# Fitting a nanobody to a charged enzyme surface

How does a binder settle onto a surface where acids, bases and greasy side chains lie close together? A charge that suits one neighbor may repel the next, and covering a hydrophobic patch may strip water from a polar group. That is the problem posed by this site on 2-amino-4-hydroxy-6-hydroxymethyldihydropteridine pyrophosphokinase from Hyphomicrobium.

Target sequence: MSNCIIALGSNLGDKAANIDKAIALLTEPGDVKLVDRSRNYATEPWGKTDQDWFINAAIAVTTKLAPKDLLARCKDIERRMGRVPTEKWGPRIIDLDLLVYGNVAMDDPVLVLPHPHIGARAFVLAPLMDIAPDRVIAGRRVRDMHAAIDATGVRAVD

Starting nanobody: EVQLVESGGGVVQPGGSLRLSCAASGFTFRGYDMYWYRQAAGIERELIASIEFDGFTNYVDSVKGRFTISRDNSENTMYLQMNSLRAEDTGLYYCAKDEIPAGYVGIFSYGSELVWGQGTLVTVSS

Predicted starting complex, target first:
Amino acid sequence: MSNCIIALGSNLGDKAANIDKAIALLTEPGDVKLVDRSRNYATEPWGKTDQDWFINAAIAVTTKLAPKDLLARCKDIERRMGRVPTEKWGPRIIDLDLLVYGNVAMDDPVLVLPHPHIGARAFVLAPLMDIAPDRVIAGRRVRDMHAAIDATGVRAVD
Amino acid sequence: EVQLVESGGGVVQPGGSLRLSCAASGFTFRGYDMYWYRQAAGIERELIASIEFDGFTNYVDSVKGRFTISRDNSENTMYLQMNSLRAEDTGLYYCAKDEIPAGYVGIFSYGSELVWGQGTLVTVSS
């Protein structure tokens, strides 16, 4: 049984409801169990000034699914909720990204664990502070990574 | 160096068939989602089909049932089988891949771009 961290994001439709639905779909079969859930965070768009704000969250889960099977579950949920391939940056209903899988270090072409960019994104670190502030990921504590980054434009929402 | 090289384009009559190939090199092919785009004269490139790292496929409605995307990870090659070709299928066909591996695509891929091949010309004319 491994303690995993999954990041979620949505910028289309009822964003908070999309995150709720994704978590429900992930845990409904019973082989992925929710341990903790962050608040939702609103994040200013970057790269495109006319996009809506993203809502981001993070969850801690336990599972016996292997890392690539958990990835496949996340991809299945994204496909079921409607990920449309109109352009690389077309409308997204939901994204689920596997950040950490227990203490597994993995450098596979389809999956790198821990995710190498966790420390570079405030919209990832802010939700992680809610659920795992003392977790050490690739030699860095979440609270230390969060303290080192500019969190301007990322805000908790009700 | 990353390279995507399309081939198999040509001139074909309406109702005919063509098979396009995209030979990939310079990256770990099996770890990436792959795409076919086409561009008619004076129009922006449009996505027509995708095949994800695990073989999951998507098609736009205008080609669904007529075109089949596939991949062969042992040959580092993606294919597009085009059947029942129509005049409106005429254009330059591009192979593309995400800049980043499939496991990174999601909340971390904001601002990343596609990597493109040179294109292969398909002309459907009577």

Every structure and binding outcome here is a computer prediction rather than a measurement. Residues are numbered sequentially along each chain, not by an antibody scheme. All swaps are in the nanobody, whose binding loops are CDR1, CDR2 and CDR3. Each step starts from the best design so far and is compared with it.

## 1. F53Y+A102G+I107P

What happens when F53Y+A102G+I107P alters CDR2 and CDR3 together? The design is predicted to bind worse.

Y53 rests against target K75 and V110 as F53 does, and G102 turns a faint contact with target K75 into a backbone hydrogen bond. I107 lies against target D95 and F123, its backbone bonding to D97. Proline, which has no amide hydrogen, gains target A7, L8 and L96 but loses that bond and F123. Binder R30 also loses its salt bridge to target D108. No single swap can be blamed.

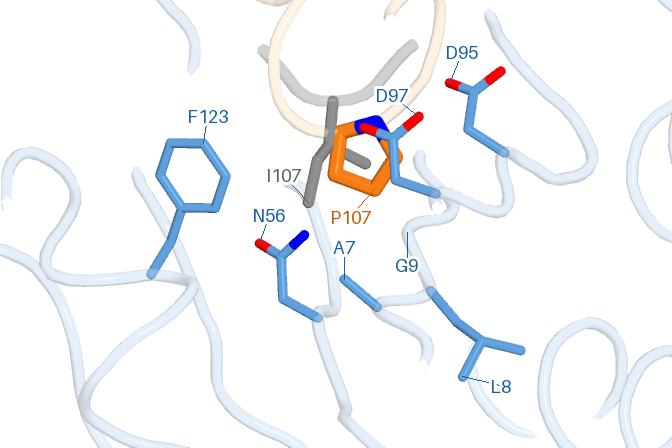
I107P is shown with the old side chain in gray, the new in orange, and target residues including D95, D97 and F123 in blue. In every panel, a dashed line is a polar contact in that particular model; the description keeps to bonds found in a majority of the models.

## 2. G106N

How does CDR3 respond to the small amide of G106N? Predicted binding is worse.

G106 only grazes target R92, D95 and D97. Asparagine sits against target D95 and hydrogen-bonds to E78, but binder R30 again parts from target D108. The local gain may not repay the disturbance elsewhere.

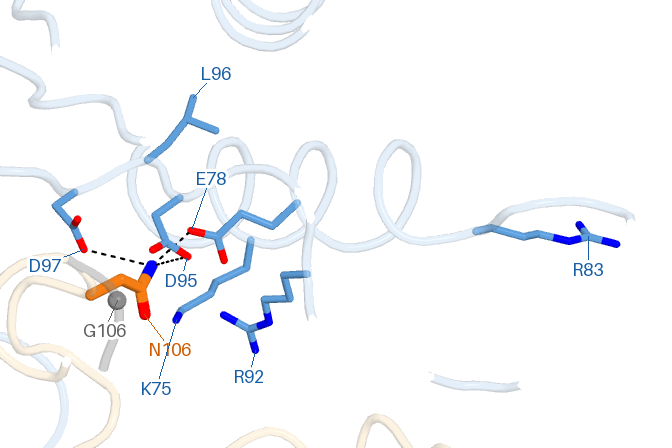
G106N appears among target residues including E78, R92, D95 and D97.

## 3. G31M

What about a long, nonpolar side chain in CDR1, through G31M? This variant is predicted to bind far worse.

G31 sits at the edge of target P109 and V110. With methionine, the nanobody cannot be placed reliably, so there are no new contacts to read. The position may lack room, or the loop may need glycine's flexibility.

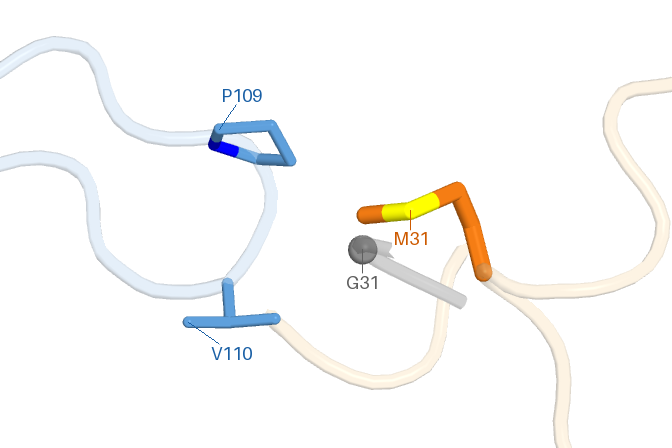
G31M is drawn beside target P109 and V110.

## 4. S109L

Does trading a hydroxyl for hydrocarbon matter in the CDR3 swap S109L? It does, and the nanobody is expected to bind worse.

Serine brushes target R92, while leucine finds no lasting partner and the bridge from binder R30 to target D108 disappears. Hydrophobic bulk probably earns little without a surface to cover.

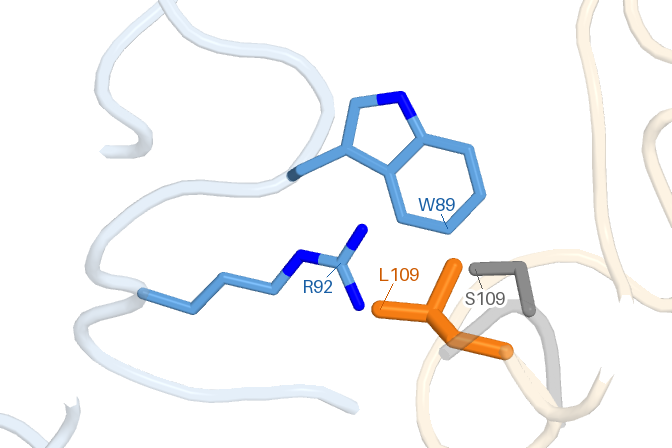
S109L is shown with target W89 and R92.

## 5. I107R

What does a positive charge do in CDR3, introduced by I107R? The result is predicted to bind worse.

Arginine gives up isoleucine's contacts with target D95, D97 and F123 and ends up near target R92, another positive charge. Binder F108 picks up target F123 and binder Y110 reaches target P91, but R30 loses its salt bridge. Repulsion and the loss of isoleucine's fit are both plausible causes.

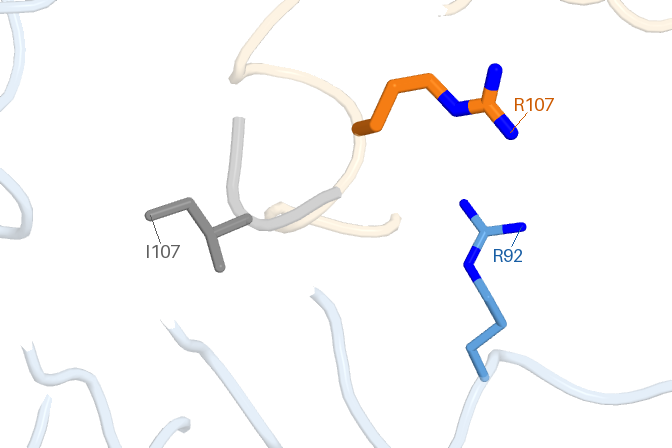
I107R is shown near target R92, with the old binder laid onto the new pose.

## 6. F56Q

How does an amide compare with an aromatic ring in CDR2, as in F56Q? Modelled binding is far worse.

F56 lies against target R79, and aromatic faces generally pair well with arginine's flat, charged end. The glutamine variant yields no trustworthy complex, which suggests that the ring helps seat this loop.

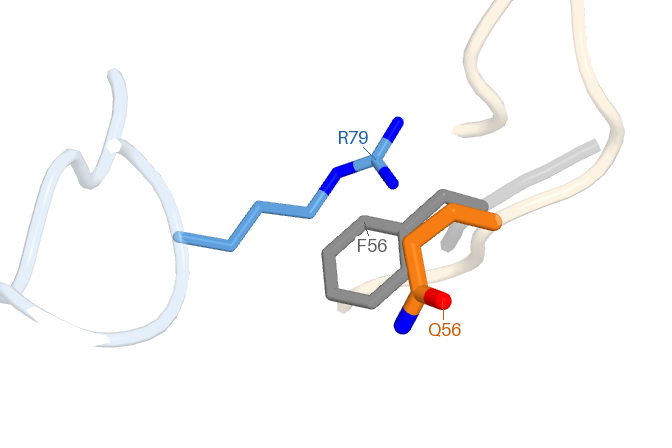
F56Q is drawn with target R79.

## 7. F53L+N58S+S112N

What follows from F53L+N58S+S112N, spread across CDR2 and CDR3? The combination is predicted to bind far worse.

Beforehand, F53 leans on target K75 and V110, N58 skims target P85, and S112 skims target K88 and W89. Afterward, the nanobody's placement is uncertain. Losing the F53 ring is a reasonable suspect, though it is not tested alone.

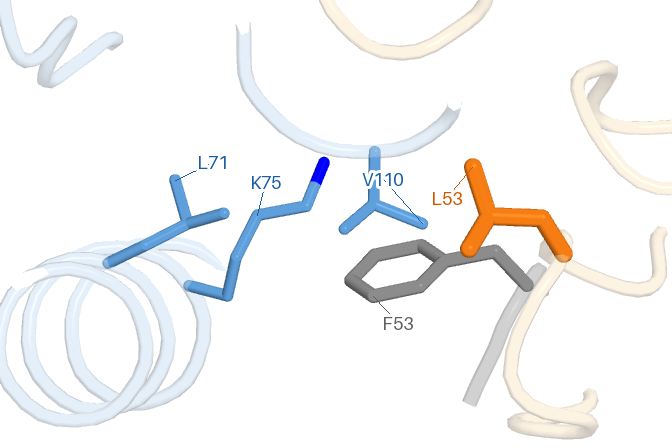
F53L appears with target L71, K75 and V110.

## 8. F56S+G111I+S112T

Suppose F56S+G111I+S112T trims CDR2 while adding branched side chains to CDR3: what then? The design is expected to bind far worse.

No dependable arrangement emerges. G111 and S112 have only glancing contacts around target W89, whereas F56 covers target R79. The outcome fits the need for a ring inferred in step 6, although the CDR3 swaps may contribute.

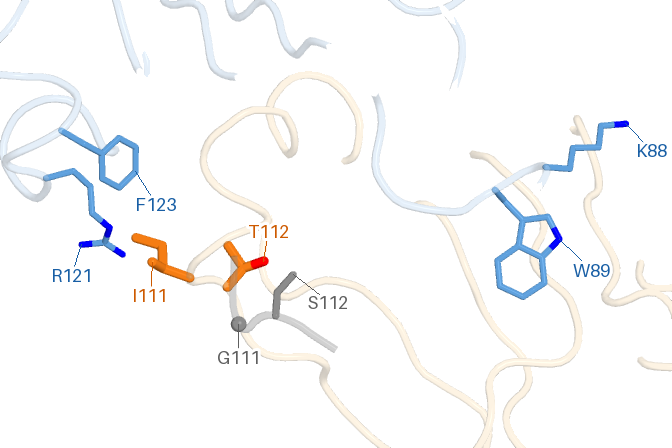
G111I+S112T is shown with target K88, W89, R121 and F123.

## 9. F56Y+V105L+Y110R

Where does F56Y+V105L+Y110R, in the same loops, lead? This design is predicted to bind better, and it replaces the start as the best design so far.

Y56 keeps a ring against target R79, and L105, like valine, hardly meets the target. Y110 touches target W46, F54, W89 and R92; arginine keeps W46 and F54 but drops a backbone hydrogen bond to W46. Meanwhile, binder N58 and framework residue V60 settle against target W89. That new packing may help, but the swaps share the credit and all carry forward.

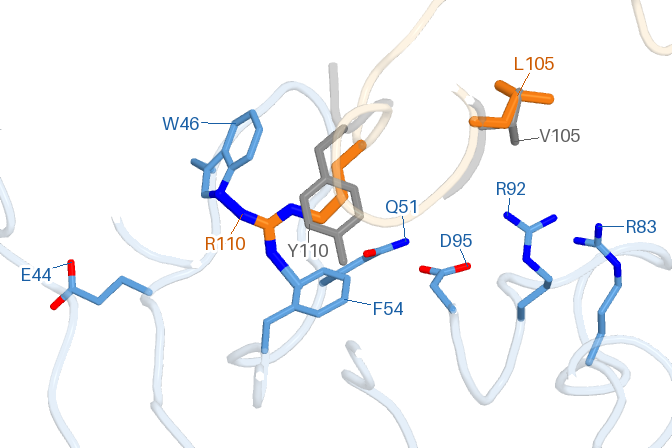
V105L+Y110R is drawn among target residues including W46, F54, R92 and D95.

## 10. G106R+G111K

What if G106R+G111K turns CDR3 glycines into long, basic residues? Predicted binding becomes far worse.

Unlike the lightly engaged glycine, R106 forms a salt bridge with target E78 and a backbone bond to D97, but it also approaches the positive target residues K75 and R92. Position 111 remains unpartnered. The nanobody shifts: L105 gains target H115, N58 and V60 leave target W89, and I107 leaves target D95. The new bridge seems a poor trade.

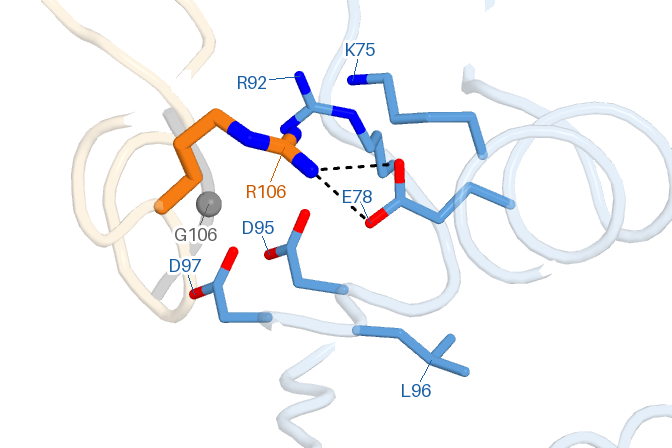
G106R appears among target residues including K75, E78, R92 and D97.

## 11. Y59H+Y104S+G106K

How does Y59H+Y104S+G106K fare across CDR2 and CDR3? It is predicted to bind far worse.

H59 loses tyrosine's faint touch on target W89, and S104 abandons the ring's contacts with target V112, P116 and H117. K106 bridges to target E78 and D97 but sits near K75. The nanobody shifts again, and R30 loses its bridge. Every replacement of G106 has accompanied a setback, suggesting that glycine suits this spot, though only step 2 isolates it.

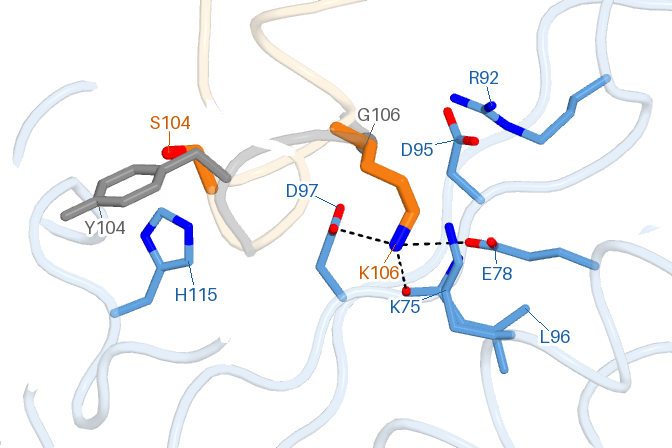
Y104S+G106K is shown with target residues including K75, E78, D97 and H115.

## 12. G31S+Y59T+G111I

What comes of changing every loop with G31S+Y59T+G111I? Computed binding is far worse.

S31 engages target P109 more closely than glycine does, hydrogen-bonding to its backbone. However, binder T28 loses that proline, and R30 moves away from both target D108 and the like-charged K68. T59 drifts from target W89, while I111 merely grazes target R121. Together with step 3, this hints that a side chain at 31 disturbs CDR1, though the other swaps may matter.

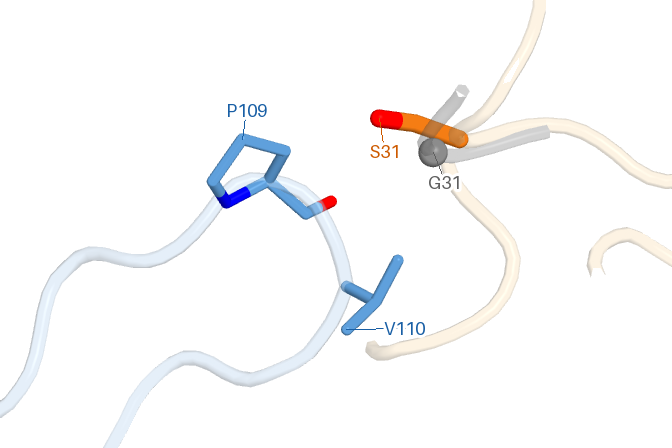
G31S is drawn beside target P109 and V110.

## 13. N58Q

Does lengthening a CDR2 amide by one carbon, with N58Q, make a difference? The variant is predicted to bind about as well, and the swap is not kept.

Both side chains rest on target W89, so the extra reach apparently adds little.

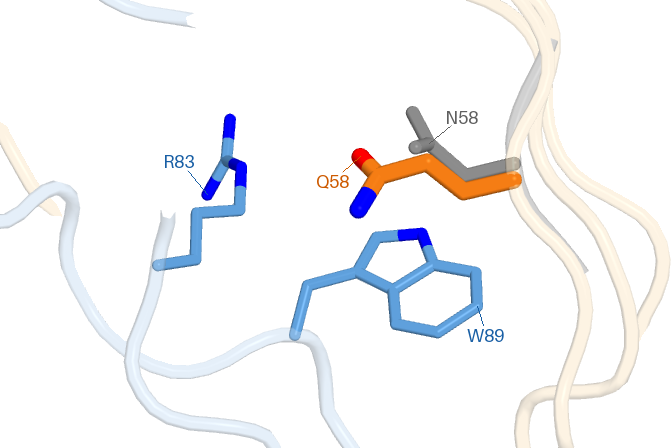
N58Q appears with target R83 and W89.

## 14. D54T

What is the effect of neutralizing a CDR2 acid through D54T? The nanobody is expected to bind far worse.

D54 forms a salt bridge with target R79, which threonine scarcely reaches. A new contact between binder F108 and target D97 does not compensate. Because this swap comes alone, it points strongly to the value of the charge pair.

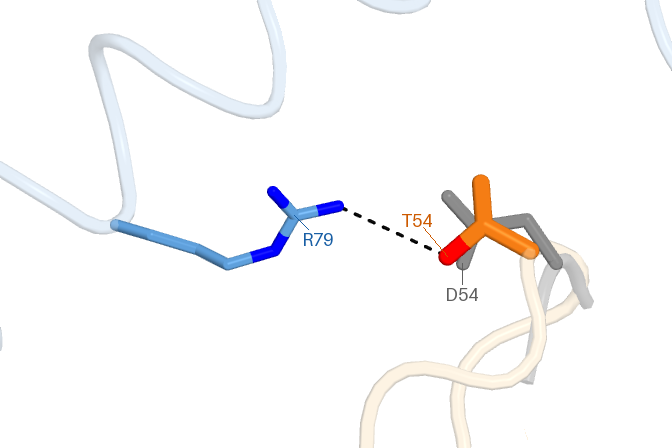
D54T is shown beside target R79.

## 15. N58S+S112G

How do smaller residues in CDR2 and CDR3 behave in N58S+S112G? The pair is predicted to bind better, and both swaps join the best design so far.

S58 maintains the contact with target W89, and position 112 has no stable partner before or after. Binder G103 even loses its backbone bond to target V110, so the contacts do not explain the gain. N58S also appears in step 7, a reminder that a group's outcome need not describe each member.

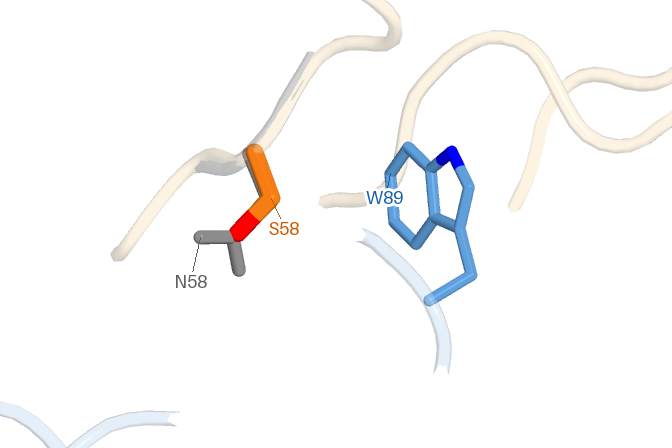
N58S is drawn with target W89.

## 16. G103P

What happens when G103P stiffens CDR3? The design is predicted to bind better, and the swap is kept.

Glycine at this stage makes a backbone hydrogen bond with target P109. Proline instead nestles against target P109, V110 and L111, its backbone bonding to H115. Binder P101 leaves target P109, but E52 gains a salt bridge to target K75 and F53 reaches target L71. The proline ring plausibly covers a nonpolar patch while steadying the loop.

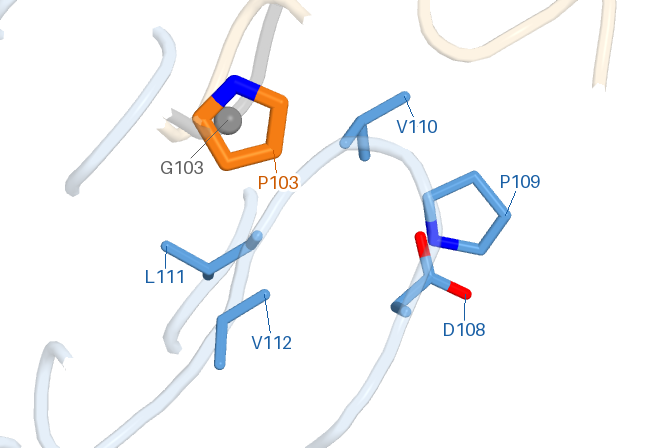
G103P appears with target D108, P109, V110, L111 and V112.

## What this target asks of a binder

The overall best design carries F56Y+N58S+G103P+V105L+Y110R+S112G. It is predicted to bind far better than the start, with a confidently modelled interface.

Final sequence: EVQLVESGGGVVQPGGSLRLSCAASGFTFRGYDMYWYRQAAGIERELIASIEFDGYTSYVDSVKGRFTISRDNSENTMYLQMNSLRAEDTGLYYCAKDEIPAPYLGIFSRGGELVWGQGTLVTVSS

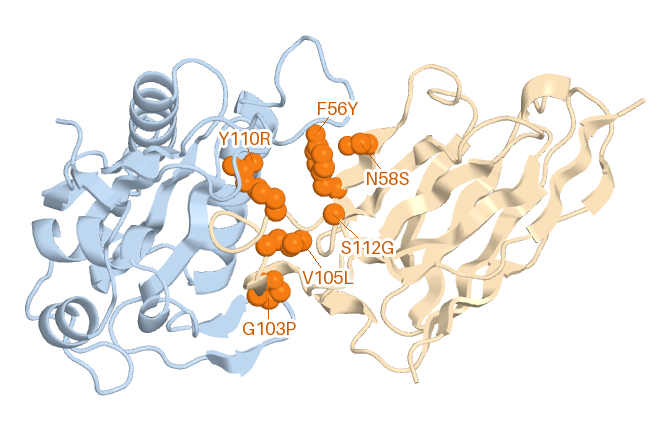
The whole final complex shows the target in pale blue and the binder in pale orange, with side chains that differ from the start as orange spheres.

In CDR2, the predictions favor acids and aromatic rings facing the target's basic residues. E52 and D54 pair with target R79, and E52 also with K75. A ring at 56 covers target R79, while F53 meets target L71, K75 and V110.

In CDR3, they favor proline at 103 against target P109 to L111, tyrosine at 104 beside target V112, P116 and H117, and the hydrophobic I107 and F108 against target F123, L99 and V124. Binder R110 ends up touching target F54, hydrogen-bonding to N11 and bridging to D95, although its separate contribution is untested. In CDR1, the bridge from R30 to target D108 looks worth preserving, since many poorer variants lose it.

The predictions argue against adding side chains at binder G31 or G106, removing the acid at 54 or the ring at 56, and placing positive charge at 106 or 107 near target K75 or R92. They tend to favor swaps that leave the established salt bridges in place, since a new polar contact often costs more elsewhere than it appears to gain.